The target was a type II toxin-antitoxin system RelE/ParE family toxin from Streptomycetaceae, possibly a single domain of it.

Target sequence: MSRYRITYSHRAETGLASLAPGVRTQVESQIARSVGNDPYGHGSAPVGKDKDLRDATIGRFVIIRYKITSNALVVTVLRAVAPW

Starting nanobody (VHH), numbered sequentially along the chain: QVQLVESGGGVVQTGDSLMLSCTVSGHISGIDTMGWFRQTPRKQREFVAAIGVITGPTIYGNSVKGRFTVSRDNAKNMVYLRMNSLKPEDTAVYFCAVKIFNDEESDDYSAWDYWGQGTQVTVSS

The two are predicted to dock like this:
């Protein structure tokens, strides 16, 4: 059980759809385990001045941008950049 | 519009190092991600590395992880690929590419917006 519930925007789902299904499942699982438990972790960086808007690398395959809504314990993945 | 020019390619020996550069020019506002791809004679274009321009996260293809390093110089609008421990399998045409922030709906799964012409890297045994 992760501390944060992970949700995906339409744009993020579209970005992840470019991955092979097995790779996508693996990436989503890693997001839940890593970002879902420590969304401010060392593997992420704030985008500009908003410390709740962050970029992170997942599985060394995907760069994600996500928004933390800490009072609701929700992380919304806003987009995903996959190389293919 | 954005133009990309790669440089630094050439013929090297197995085990050598080489650094590729990509200069980005034109209307460069909105660039989000810069990356490197390669095309072998067989055919399929392979992802090599990418770096986020704003926050600096990097991703690498499995075949180059630990050997290649992508970096950037935002002041010069350049992205670099340092290639160490080169193997004959790294022989390819290397392309740089950029992704633009796109505020318009429904186009965010387009992989890469602009591509360079490529630079040949040949690794002899």
């Amino acid at each position: 059980m992760s501390r944060y519930r992970i949700t995906y925007s339409h744009r993020a789902e579209t970005g992840l759809a470019s991955l092979a299904p097995g790779v996508r499942t693996q990436v989503e699982s890693q997001i839940a385990r890593s970002v879902g438990n420590d969304p401010y972790g060392h593997g992420s960086a704030p985008v500009g001045k908003d410390k709740d808007l962050r970029d992170a690398t997942i599985g060394r395959f995907v760069i994600i941008r996500y928004k933390i809504t800490s009072n609701a314990l929700v992380v919304t993945v806003l987009r995903a950049v996959a190389p293919w | 519009q954005v133009q990309l020019v790669e440089s630094g390619g050439g013929v090297v020996q197995t085990g050598d190092s080489l650094m590729l550069s990509c200069t980005v020019s034109g209307h460069i506002s909105g660039i989000d991600t810069m990356g490197w791809f390669r095309q072998t004679p067989r055919k399929q274009r392979e992802f090599v590395a990418a770096i986020g321009v704003i926050t600096g996260p990097t991703i690498y293809g499995n075949s180059v992880k630990g050997r290649f390093t992508v970096s950037r110089d935002n002041a010069k609008n350049m992205v670099y690929l340092r290639m160490n421990s080169l193997k004959p399998e790294d022989t390819a045409v290397y392309f740089c590419a950029v992704k633009i922030f796109n505020d318009e709906e429904s186009d965010d799964y387009s992989a890469w917006d602009y591509w360079g012409q490529g630079t040949q890297v040949t690794v002899s045994s």

Structures and outcomes alike were computed rather than measured, with each change judged by its effect on the modelled interface.

The first candidate carried T55S in the binder's CDR2. The starting design, which served as the template, had no reliable docking position, so no contacts could be assigned to T55. Predicted affinity fell. Serine keeps the hydroxyl of threonine and lacks its methyl group, but this candidate was not reliably docked either, leaving no contacts to interpret.

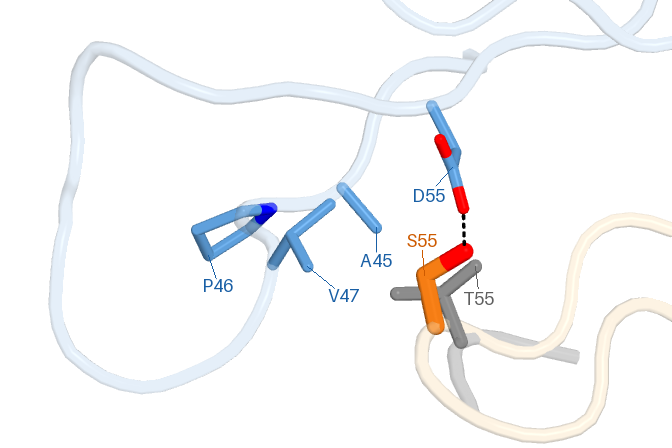
Binder change T55S with target A45, P46, V47 and D55; in close-ups the old side chain is gray, the new one orange and target residues blue. Throughout, dashed lines are the polar contacts of just the one model drawn; the text goes by what most predictions agree on, which may be fewer bonds.

F101Y added a hydroxyl to an aromatic ring in the binder's CDR3, where F101 likewise had no known partners. The candidate scored below the template. Its placement remained uncertain, so the cost of the more polar ring could not be traced to any target residue.

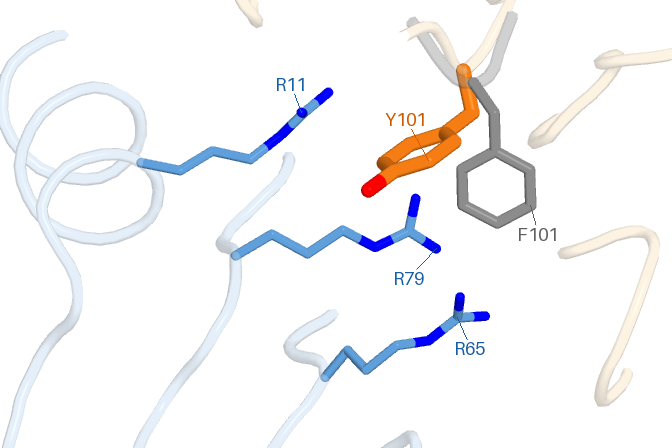
Binder change F101Y with target R11, R65 and R79.

Also in CDR3, E104Q replaced an acid of undefined contacts with a neutral amide. This was predicted to diminish binding. Losing a negative charge may have been unfavorable against an arginine-rich target, although the model offered no dependable arrangement in which to check that idea.

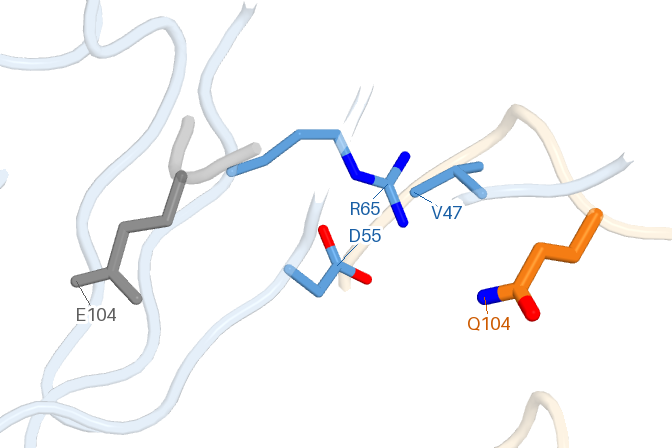
Binder change E104Q, with the old binder laid onto the new pose, and target V47, D55 and R65.

I54R exchanged a hydrophobic CDR2 residue, with no established contacts, for a long, positively charged one. The candidate was expected to be a weaker binder. Its position on the target was still unresolved, and the reason was unclear.

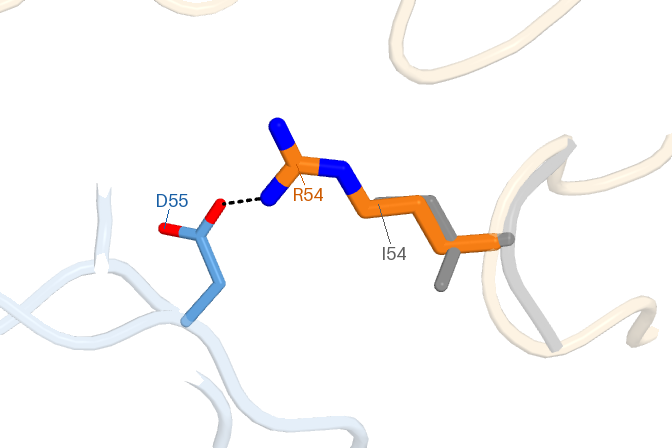
Binder change I54R, with the old binder laid onto the new pose, and target D55.

D103E lengthened an acidic CDR3 side chain by one methylene, again in the template whose contacts were undefined. Predicted affinity rose, and this candidate became the template. The binder now docked in a credible orientation, yet E103 made no consistent contact with the target. Any benefit was presumably indirect, perhaps through the conformations available to the loop.

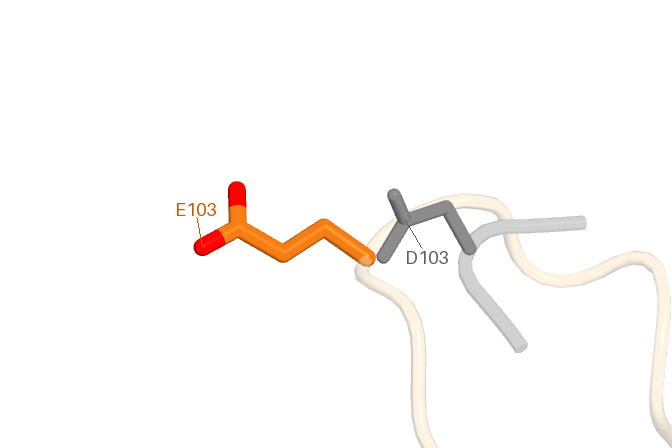
Binder change D103E, with the old binder laid onto the new pose and no target residue close enough to be drawn.

N102T altered the neighboring CDR3 residue, whose backbone hydrogen-bonded to R11 in a target helix. The candidate scored above the template and replaced it, so that D103E and N102T were both carried forward. T102 kept the backbone bond, and elsewhere the binder's framework R45 came to rest against target W84. Threonine branches close to the backbone and may have restricted the loop in a way that helped the whole binder settle.

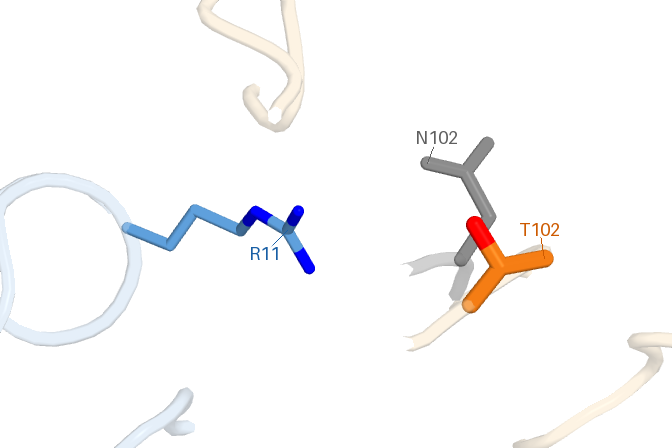
Binder change N102T with target R11.

P57V removed a CDR2 proline that lay against I63 in a target strand. Predicted affinity fell sharply, and the binder lost its defined position. Valine is also hydrophobic, so the loss may have reflected the proline ring's particular shape or its restraint on the backbone.

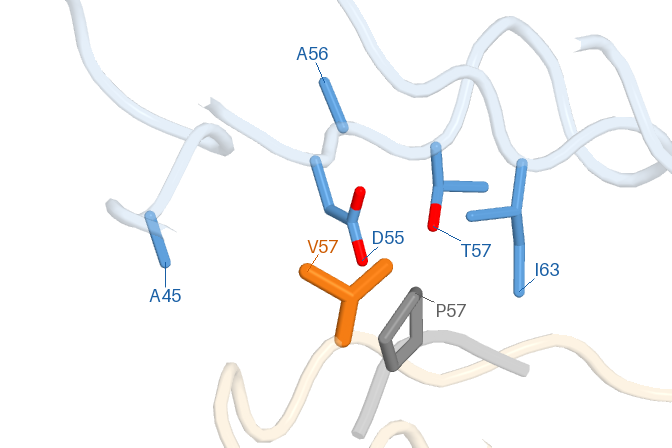
Binder change P57V with target A45, D55, A56, T57 and I63.

T55S was then made in the current template, where binder T55 touched target A45, V47 and D55 and hydrogen-bonded to that aspartate. The candidate was expected to be a much weaker binder. No trustworthy complex emerged. Serine could in principle have kept the hydrogen bond, which suggested that the threonine methyl mattered, either for nonpolar contact or for orienting the hydroxyl.

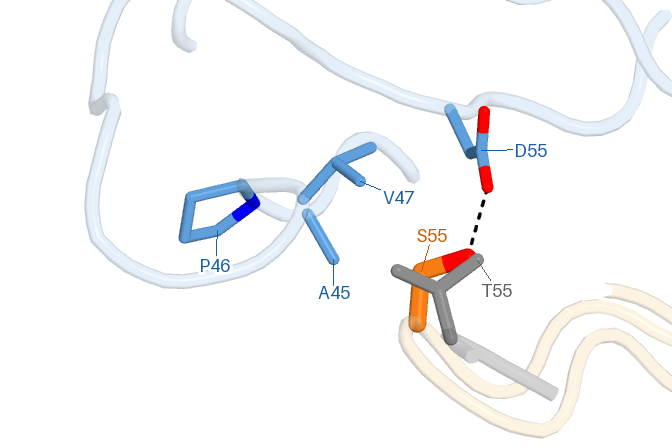
Binder change T55S with target A45, P46, V47 and D55.

E103D restored the starting residue at a CDR3 position where glutamate had no persistent partner on the target, while leaving T102 in place. It was predicted to diminish binding. D103 had no persistent partner either. Glutamate was thus preferred in both backgrounds, a preference that neither charge nor direct contacts explained.

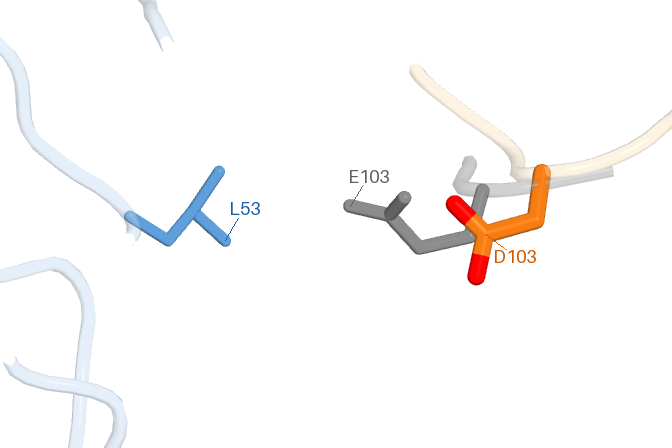
Binder change E103D with target L53.

G52L put a bulky side chain on a CDR2 glycine that only grazed target I63. This candidate scored far below the template and could not be placed with confidence. There may have been too little room for leucine beside the target strand, or the loop may have needed the backbone freedom of glycine.

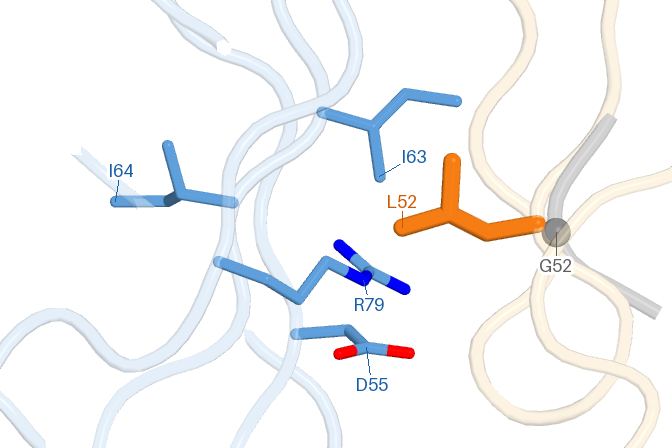
Binder change G52L, with the variant laid onto the earlier design's pose, and target D55, I63, I64 and R79.

Y109A removed a CDR3 aromatic ring that rested against target R11 and R79. A large drop in predicted affinity followed, along with the loss of a defined docking position. Aromatic rings can lie against both the aliphatic stem and the flat, charged head of arginine, and alanine was probably too small to supply such a surface.

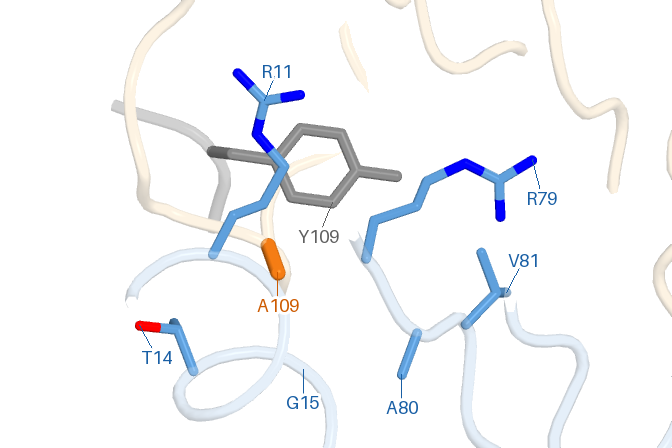
Binder change Y109A with target R11, T14, G15, R79, A80 and V81.

F101M substituted a flexible thioether for the CDR3 phenyl ring that contacted the same target arginines, R11 and R79. The change was predicted to diminish binding greatly, and the complex became uncertain. Methionine is hydrophobic but has no flat face. Together with the earlier tyrosine result, obtained in a poorly defined complex, this suggested a preference for an unsubstituted aromatic ring.

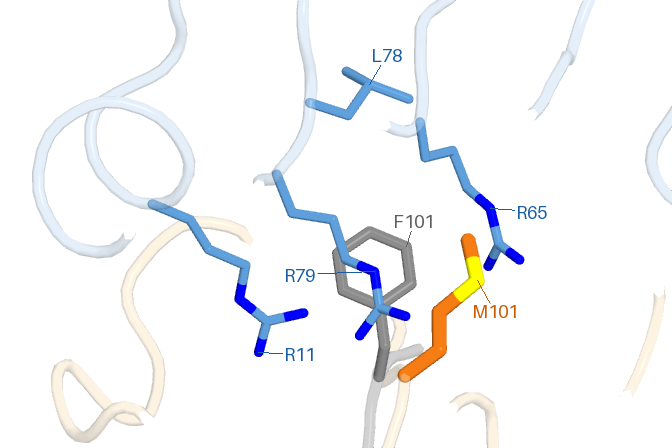
Binder change F101M with target R11, R65, L78 and R79.

I59V shortened by one carbon a CDR2 residue that nestled among target F61, V62, I63, V81 and A82. The candidate was expected to bind far more weakly. It no longer docked reliably. Isoleucine appeared to fill this hydrophobic patch closely, and valine may have been unable to reach across it.

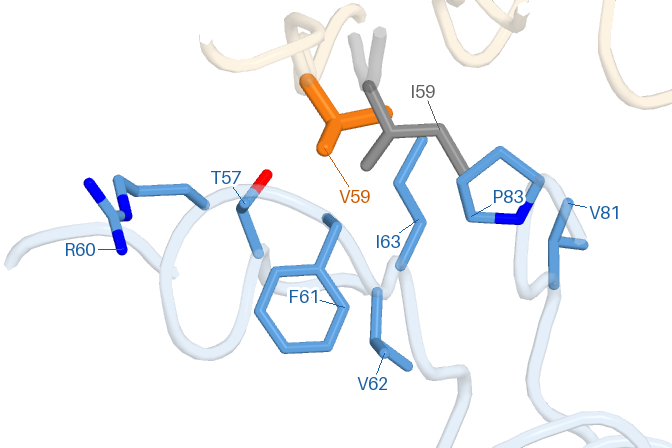
Binder change I59V with target T57, R60, F61, V62, I63, V81 and P83.

S106W introduced a large indole at a CDR3 serine that had no lasting contact with the target. The candidate scored well below the template, with no dependable binding orientation. The serine's contacts did not account for this, though tryptophan may have crowded the interface or reshaped the loop.

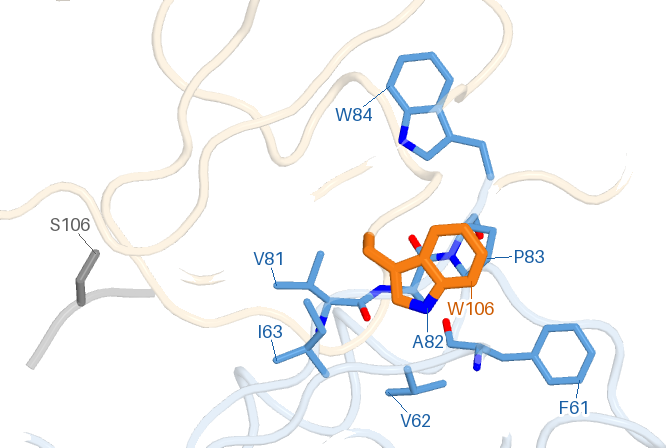
Binder change S106W, with the variant laid onto the earlier design's pose, and target F61, V62, I63, V81, A82, P83 and W84.

K99R kept the positive charge of a CDR3 lysine that leaned on target V81. Predicted affinity fell steeply, and the model could no longer settle on an arrangement. A contact with valine is nonpolar, so lysine probably contributed through its slender hydrocarbon stem, and the broader head of arginine may not have fitted.

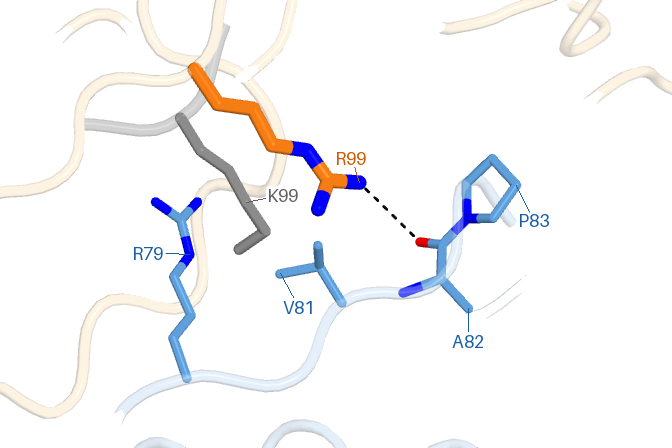
Binder change K99R with target R79, V81, A82 and P83.

E105S replaced a CDR3 glutamate that only brushed target R11 with a short, neutral side chain. This change was predicted to boost binding substantially, and it joined D103E and N102T in the template. S105 hydrogen-bonded to R11, while binder D107 gained contact with target H10 and a backbone hydrogen bond to target T14. Although glutamate might seem the natural partner for arginine, it had formed no salt bridge here, and the smaller serine probably let the loop approach the helix more closely.

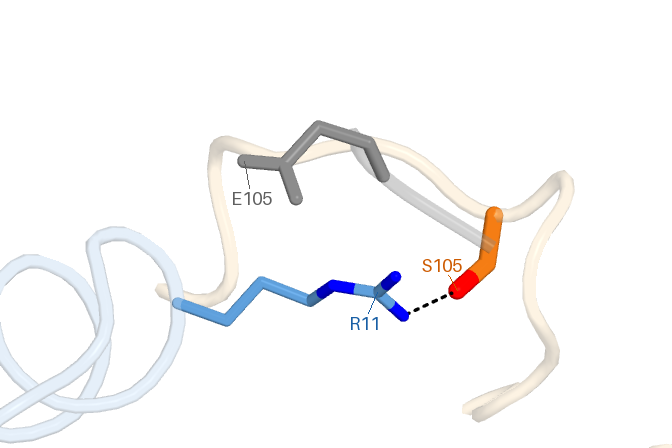
Binder change E105S, with the old binder laid onto the new pose, and target R11.

W112Y reduced the size of a CDR3 aromatic residue that sat against target V81. The candidate scored far below the new template and lacked a well-defined position. The smaller, more polar tyrosine may have covered V81 less well or given less support to the loop.

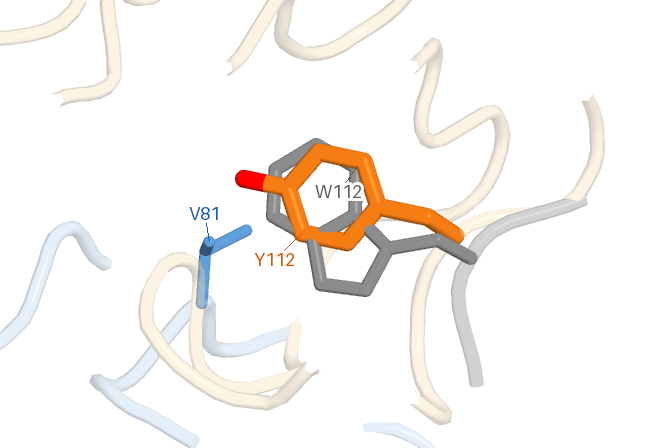
Binder change W112Y, with the variant laid onto the earlier design's pose, and target V81.

P57V was made again, now alongside S105, with the CDR2 proline still lying against target I63. The candidate was expected to be a much weaker binder, and its placement again became unreliable. The added CDR3 contacts did not compensate, consistent with a need for proline's shape or rigidity in both backgrounds.

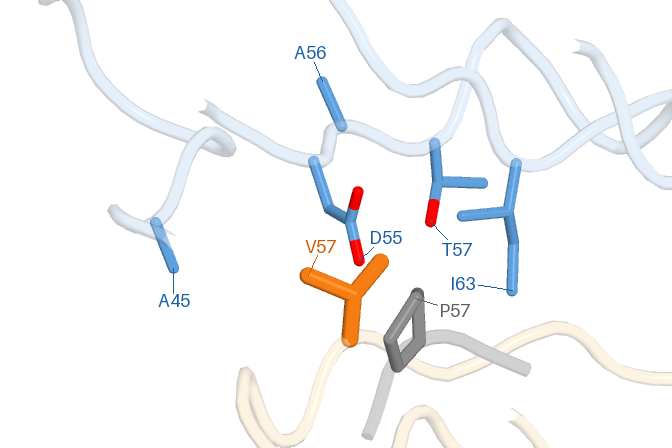
Binder change P57V with target A45, D55, A56, T57 and I63.

The best design combined N102T, D103E and E105S, all in CDR3. It scored far above the starting design, although its predicted interface was only moderately confident.

Best design: QVQLVESGGGVVQTGDSLMLSCTVSGHISGIDTMGWFRQTPRKQREFVAAIGVITGPTIYGNSVKGRFTVSRDNAKNMVYLRMNSLKPEDTAVYFCAVKIFTEESSDDYSAWDYWGQGTQVTVSS

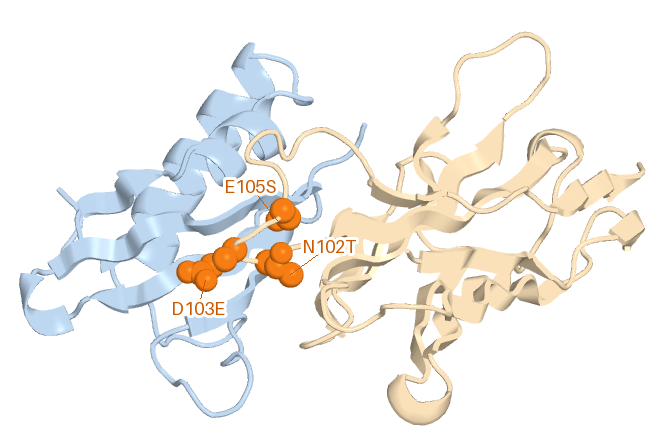
The whole final complex, with the target pale blue, the binder pale orange and the side chains that differ from the start shown as orange spheres.

Overall, the predictions favored close nonpolar contact with the target's strands and its C-terminal tail. Binder I59 covered the patch around target F61, I63 and V81, binder P57 adjoined I63, and binder T33, K99 and W112 surrounded V81. At the edge, binder T55 combined nonpolar contact with a hydrogen bond to target D55. Framework residues F37, R45 and W115 gathered around target W84, and framework F47 met target P83, although none of these was varied.

Around the target's arginines, the predictions favored aromatic rings together with well-placed polar groups. Binder F101 and Y109 lay against target R11 and R79. R11 also formed hydrogen bonds with the binder's T102 backbone and S105, plus a salt bridge with binder D107, while binder D32 paired with target R65 and R79. Binder D107 and Y109 each made a backbone hydrogen bond to target T14. Glutamate was preferred at binder position 103 despite its lack of a steady partner. One possible liability, binder K65 near the like-charged target R60, remained untested.

The predictions disfavored bulk at binder G52 and S106, loss of the rings at P57, F101 and Y109, and even conservative replacements of T55, I59, K99 and W112. Because all these changes left the docking uncertain, their large penalties may partly have reflected a fragile model of the complex. The favored binder kept those side chains and used threonine at 102, glutamate at 103 and a small hydrogen-bonding serine at 105, next to the target helix.